Design review of a minibinder against phosphinothricin acetyltransferase

An aspartate at the very end of the target chain, flanked by binder arginines, was the most distinctive residue of this site on bacterial phosphinothricin acetyltransferase. Beside it lay an alanine-rich helix bordered by charged residues. Every structure and binding effect described here came from computation rather than experiment.

Target sequence: MTARFEMRDARQDDGAALARIYNHYIRETVITFEVEELGDAEMSARVTKIQAAGLPWLVAERDGAVRGFAYAGPFRERAAYAHTLETSVYLDLAARGSGLGTALFAELFARLADLDQGHSPHAPVHALMGVIALPNDASVALHERFGMKHVGTFPEVGRKFDRWIDVGYWQATLD

Starting binder: MRKTIRLEFEADLEEALKGYLESVREFRRALRQAEEDGSEELARKARKAFREFVRAVIDAILAGERKTIRKRAEIEYESKR

Predicted complex (target, then binder):
């Protein structure tokens, strides 16, 4: 019997596991533009900030270990952007290729479709943005598999590992 | 007055993913209809049907199976308008 991934909301004691996954991407990739690794407490604080805003932070587990996470945060801070969120997904390396990113996105989008199941203080969501450092064929394929559309690329707006990095934007509306 | 709506979510896994956000939009239209009609019954039934669809899609993704995911619901509810 193959162990099944279970998805749940993040908890405060997930900080170490989430930081371990995320710090790999900080050290080794352009997938995040952060350049300094996070401590466990800083990661937990980020989970708290997202959840306090009424937005989901999802964690996937298998065999008692966190294998990936996905969340939505503000696309921009100014008030007129309140109905547009940026979505993010990060997987443990061992979980790549297993469909977990697709599953996390499916659940995330379902949560965002009905934030207020009576309880979220967040404004209703109208649009989702995937913000992708390029090239990243896997992330592009994931977003396009859900029918999200490329709406633009900002050339050379990032710098990491001593090179200039393009950022592409994929978008869908939920209305 | 009593009304009925139909929700039909697609199909095999790849079709369900391609149309996933349209299924989200259909669900949200049902929630807006529930608001317009003052029907908590419609909202509850639409949420249940949508959660069953989402679960089926996620199960298919994680199992790697190519099974039909189609969910069809006729939702009968009381409109307050």
């Amino acid at each position: 019997m193959t162990a099944r991934f279970e998805m749940r909301d993040a908890r405060q004691d997930d900080g170490a596991a989430l930081a371990r996954i995320y710090n790999h991407y900080i050290r080794e990739t352009v997938i995040t533009f952060e350049v300094e690794e996070l401590g466990d407490a800083e990661m937990s604080a980020r989970v708290t900030k997202i959840q306090a805003a009424g937005l989901p932070w999802l964690v996937a587990e298998r065999d008692g270990a966190v294998r990936g996470f996905a969340y939505a945060g503000p696309f921009r801070e100014r008030a007129a952007y309140a109905h547009t969120l940026e979505t993010s997904v990060y997987l443990d390396l061992a979980a790549r290729g297993s469909g977990l990113g697709t599953a996390l996105f499916a659940e995330l989008f379902a949560r965002l479709a009905d934030l207020d199941q009576g309880h979220s203080p967040h404004a209703p969501v109208h649009a989702l943005m995937g913000v992708i450092a390029l090239p990243n064929d896997a992330s592009v394929a994931l977003h396009e598999r859900f029918g999200m559309k490329h709406v633009g690329t900002f050339p050379e707006v990032g710098r990491k590992f001593d090179r200039w990095i393009d950022v592409g934007y994929w978008q869908a509306t939920l209305d | 007055m009593r009304k009925t709506i139909r929700l039909e979510f697609e199909a095999d896994l790849e079709e369900a993913l391609k149309g996933y956000l349209e299924s989200v939009r259909e669900f949200r239209r049902a929630l807006r209809q529930a608001e317009e009609d003052g029907s908590e019954e419609l909202a509850r039934k639409a949420r249940k049907a949508f959660r069953e669809f989402v679960r089926a899609v996620i199960d298919a993704i994680l199992a790697g199976e190519r099974k039909t995911i189609r969910k069809r619901a006729e939702i009968e509810y009381e409109s307050k308008r």

The 81-residue binder met the target mainly through two helices. Each mutant was built on and compared with the reference, the best design up to that point.

1. D59Q neutralized an aspartate in binder helix 2 that had formed a salt bridge with target R4. The mutant's predicted affinity roughly equalled that of the reference. The glutamine found no steady partner and binder I58 lost target M7, so the bridge seemed to contribute little.

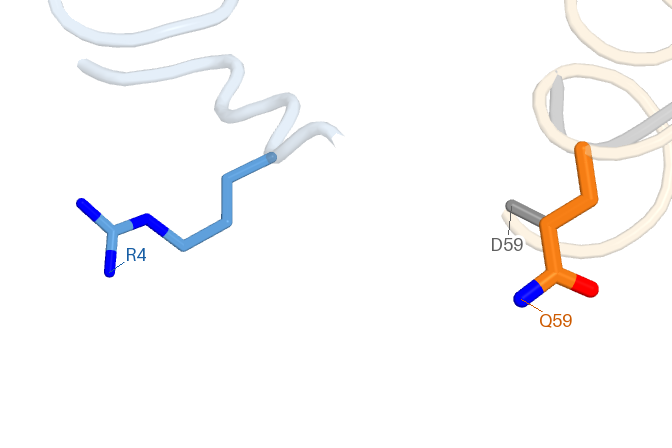
D59Q, with the old side chain gray, the new one orange and target R4 blue. Only one of the repeated predictions is pictured each time, with dashes for its possible hydrogen bonds; the text counts only contacts that most of the models share.

2. R28K/I61T altered both helices. R28, in helix 1, had hydrogen-bonded to the target backbone at A113 and V125, touched L174 and paired with D175; I61 had rested against target G99, T102 and A103. With both swaps present, the modelled hold stayed about the same. K28 kept the V125 bond but not the salt bridge, and T61 lost A103. Neither lost contact looked essential.

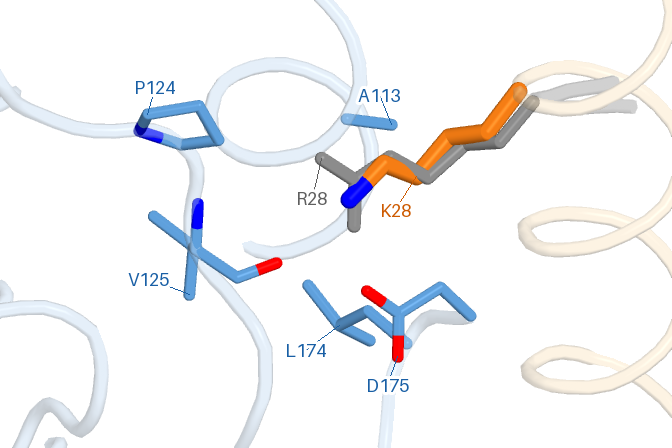
R28K beside target A113, V125, L174 and D175.

3. R47Y replaced a helix 2 arginine that had paired with target D114 and hydrogen-bonded to Q117. The swap was computed to be essentially binding-neutral. Tyrosine simply leaned on D114; the lost polar contacts may have been worth little because water competes for them.

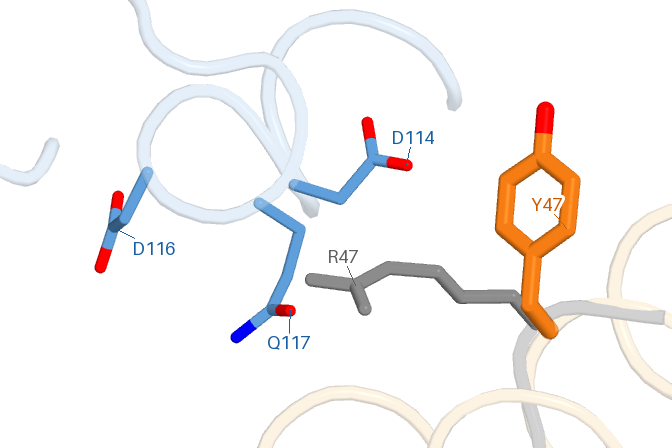
R47Y with target D114, D116 and Q117.

4. L62Y enlarged a helix 2 leucine nestled against target F5, L100 and A103. Compared with the reference, it was predicted to preserve affinity. Y62 traded L100 for target R4 and a backbone hydrogen bond with T2, while binder I58 lost target A106 and E107. Gains and losses plausibly cancelled.

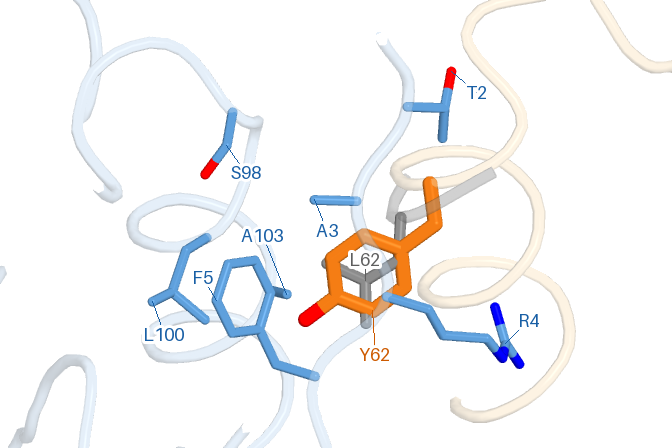
L62Y among target T2, R4, F5, L100 and A103.

5. Y20F/L31M changed helix 1, where Y20 had touched target A106, F109 and F146 and hydrogen-bonded to the A106 backbone, and L31 had touched D114. Under these swaps, predicted binding was largely unaffected. F20 kept the ring contacts without the hydrogen bond, and M31 only grazed D114, suggesting that the hydroxyl was dispensable.

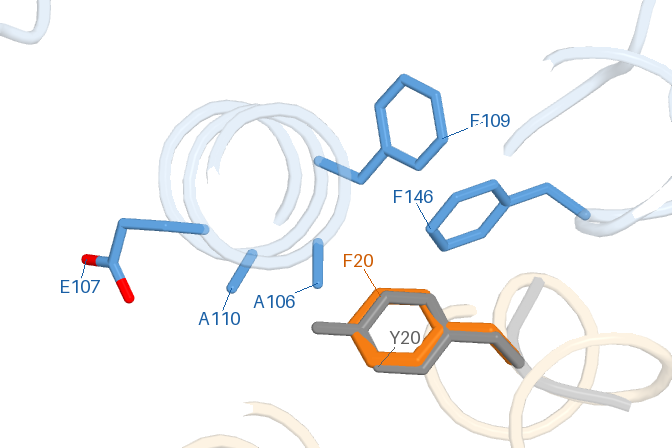
Y20F against target A106, F109 and F146.

6. R28V/L62Y removed the arginine bonded to target A113, V125 and D175, along with the leucine beside F5, L100 and A103. In the model, the pair appeared to have no real effect on binding. V28 touched A113 and D175 without polar bonds, and Y62 lay against R4, F5 and A103. Since L62Y alone was neutral, valine was probably tolerated too.

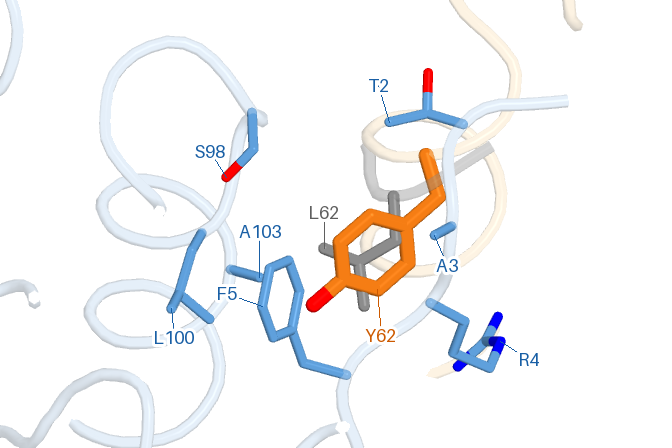
L62Y near target R4, F5, L100 and A103.

7. R28Q put a neutral amide in place of that same arginine, with its backbone bonds and salt bridge. The computed affinity about matched the reference's. Q28 touched only target A113, direct evidence that the arginine's elaborate network added little to the prediction.

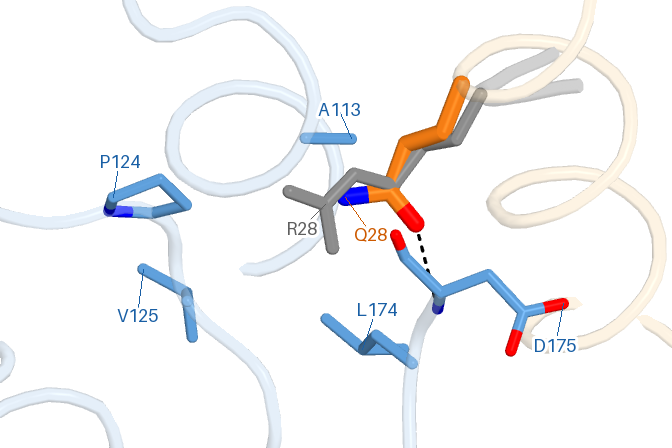
R28Q with target A113, V125, L174 and D175.

8. I61N introduced a polar side chain where helix 2 had met target G99, T102 and A103. With asparagine there, the binder's grip was expected to hold. N61 kept T102 and hydrogen-bonded to the G99 backbone, while binder I58 picked up A103, perhaps compensating for the lost nonpolar surface.

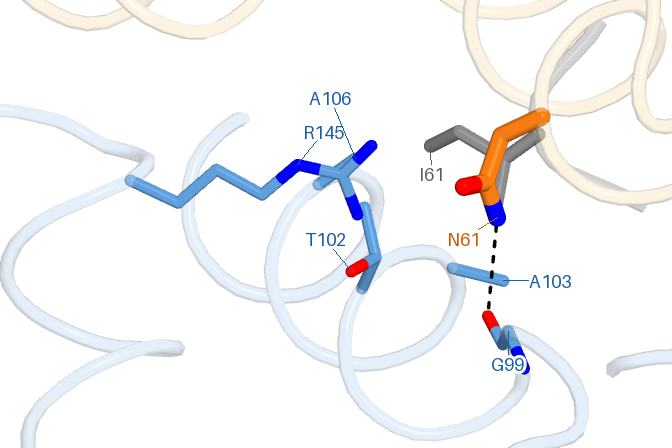
I61N beside target G99, T102 and A103.

9. R28L placed leucine where the arginine had reached target A113, V125, L174 and D175. It was binding-neutral in the prediction. L28 lay against target A113 and D114, and binder F27 lost both, so one nonpolar side chain may have stood in for another. The starting design remained the reference.

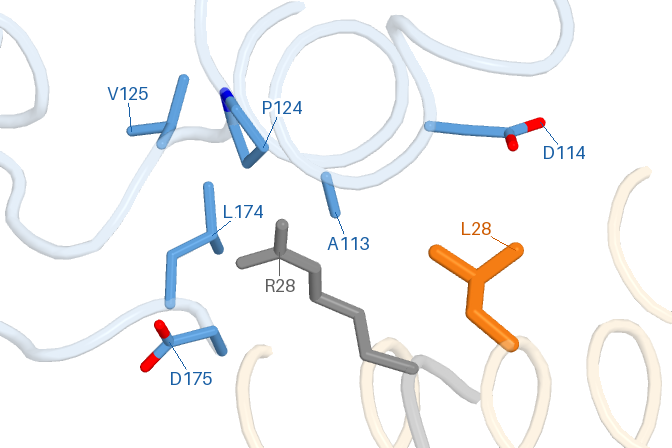
R28L near target A113, D114, V125 and D175.

10. L17E/S23A changed a loop leucine that had touched target T102, R145 and F146, and a helix 1 serine with no lasting target contact. Compared with the reference, the mutant was predicted to enhance affinity, and both swaps were carried forward. E17 kept T102 and formed a salt bridge with R145, which binder E14 gave up. Binder A16 also settled against R145, while A23 stayed clear of the target. Charge pairing was a likely cause, but alanine could have steadied the helix, and neither swap was tested alone.

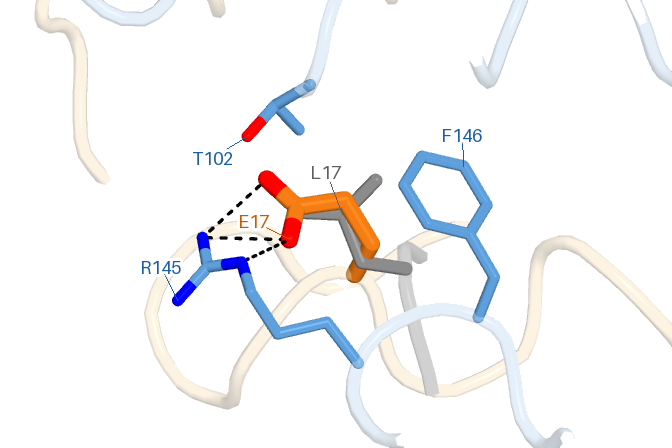
L17E with target T102, R145 and F146.

11. A16D added a carboxylate to the same loop, at the alanine now touching target R145. Under this swap, predicted binding was better, and the mutant became the reference. D16 kept the contact and added a salt bridge to R145 alongside that of binder E17. No other contact changed, so the added attraction was the probable explanation.

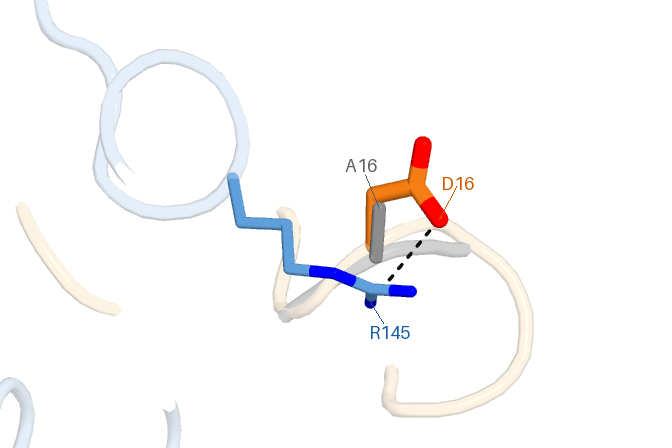
A16D next to target R145.

12. L21R/R47K replaced a helix 1 leucine lying against target F109 and G147, and the helix 2 arginine engaging D114 and Q117. The pair appeared to impair modelled binding and was dropped. R21 touched target A172 and hydrogen-bonded to the G147 and T173 backbones but left F109; K47 kept the D114 bridge and lost Q117. Binder R25 also shifted from target T173 toward D175. Because position 47 had tolerated tyrosine, losing the leucine was the likelier cause, though it was not isolated.

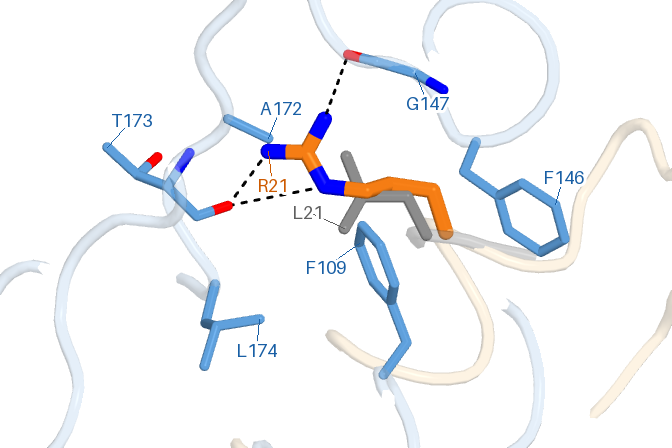
L21R among target F109, G147, A172 and T173.

13. R25S/R51D removed an arginine from each helix. R25 had hydrogen-bonded to target T173 and lain along L174; R51 had paired with target E107, close to the like-charged R111. The predicted affinity trailed the reference's by a wide margin. S25 contacted only D175, D51 had no stable partner, and binder L21 lost target G147. Serine's short reach, repulsion between D51 and E107, or both could have been responsible.

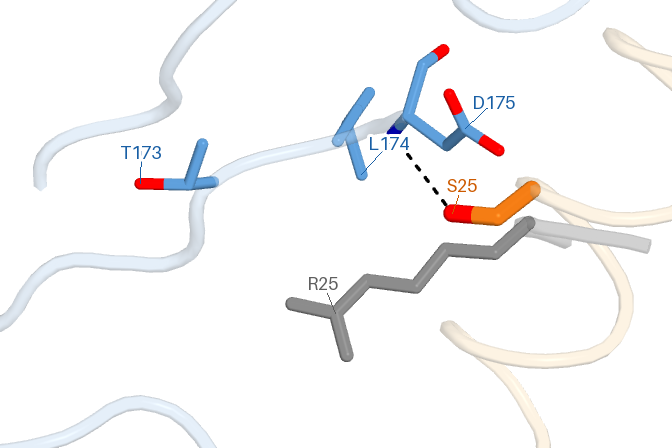
R25S beside target T173, L174 and D175.

14. F27W/F50R changed the phenylalanines facing the target helix, F27 from helix 1 at A113 and D114, and F50 from helix 2 at A110. With these swaps present, the modelled hold loosened sharply. W27 covered A110 and A113, while R50 left A110 for a salt bridge with D114. A charge or a bulkier ring may have disrupted the nonpolar packing between the binder's helices, but the two effects could not be separated.

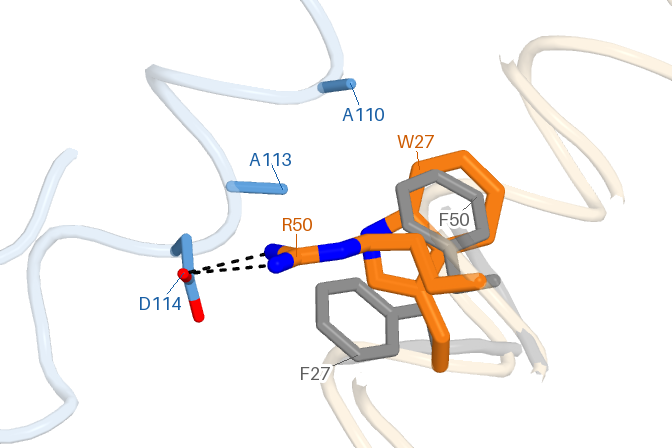
F27W/F50R against target A110, A113 and D114.

15. A73V enlarged a residue in binder strand 2 that had no persistent target contact. It was computed to be about neutral for binding. The valine likewise stayed off the interface, which probably explained the result, although binder R28 regained target L174.

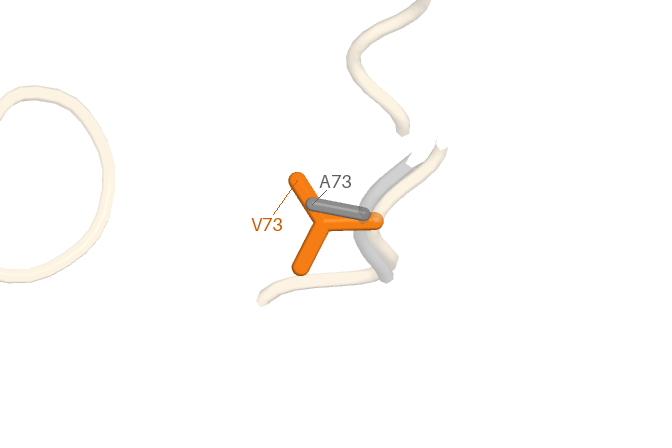
A73V, with no target residue near enough to be drawn.

16. R25K shortened the helix 1 arginine at target T173 and L174 while keeping its charge. Relative to the reference, it was predicted to preserve affinity. K25 lost the hydrogen bonding to T173 but lay along L174 and D175, suggesting that a long, positive side chain sufficed.

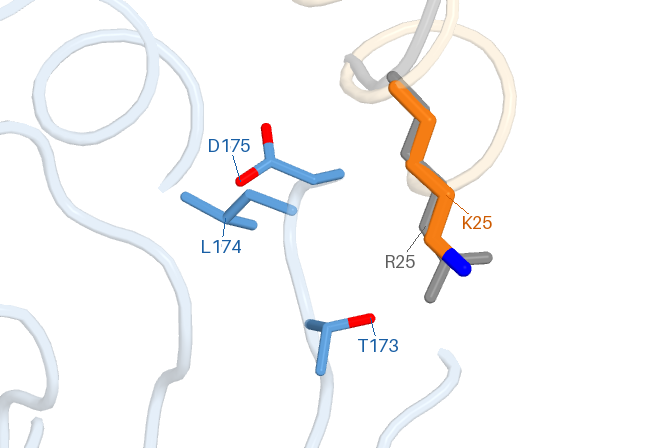
R25K with target T173, L174 and D175.

17. I61T, this time alone, trimmed the isoleucine over target G99, T102 and A103. Under this swap, computed binding was practically unchanged. T61 kept G99 and T102, and binder I58 took over A103, as it had with I61N, possibly covering the loss.

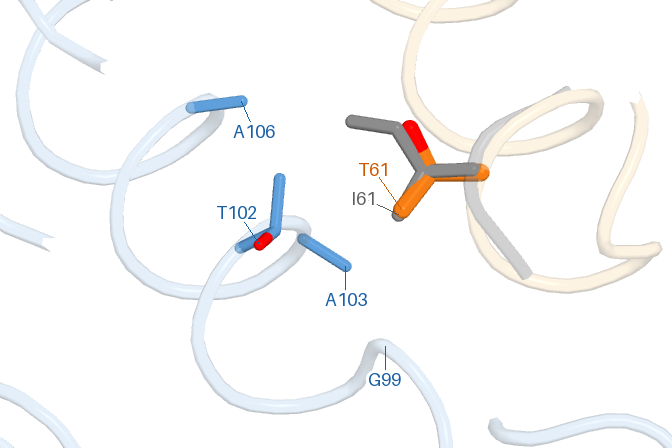
I61T near target G99, T102 and A103.

The best design was mutant 11, carrying A16D/L17E/S23A. It was predicted to bind far better than the start, and its interface was modelled with confidence.

Final binder: MRKTIRLEFEADLEEDEKGYLEAVREFRRALRQAEEDGSEELARKARKAFREFVRAVIDAILAGERKTIRKRAEIEYESKR

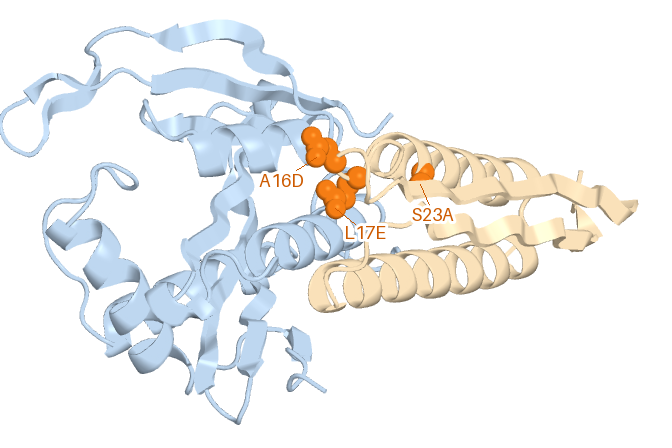
The final complex, with the target pale blue, the binder pale orange and side chains that differ from the start as orange spheres.

The predictions favored acidic side chains at binder loop positions 16 and 17, facing target R145, with the cleanest evidence for D16. They also favored keeping the nonpolar face formed by binder L21, F27 and F50 over target F109, A110 and A113. Arginine or lysine suited position 25, near the target's end, and R51 opposite target E107 seemed worth retaining. Binder positions 28, 47, 59, 61 and 62 accepted single swaps without gain, and position 20 accepted phenylalanine for tyrosine. Binder V54 and I58 contacted the target but were never varied.

The changes to avoid, each seen only in a double mutant, were arginine at 21 or 50, tryptophan at 27, serine at 25 and aspartate at 51. Overall, the predictions favored complementary charge at the edge of the site, with its nonpolar centre left intact.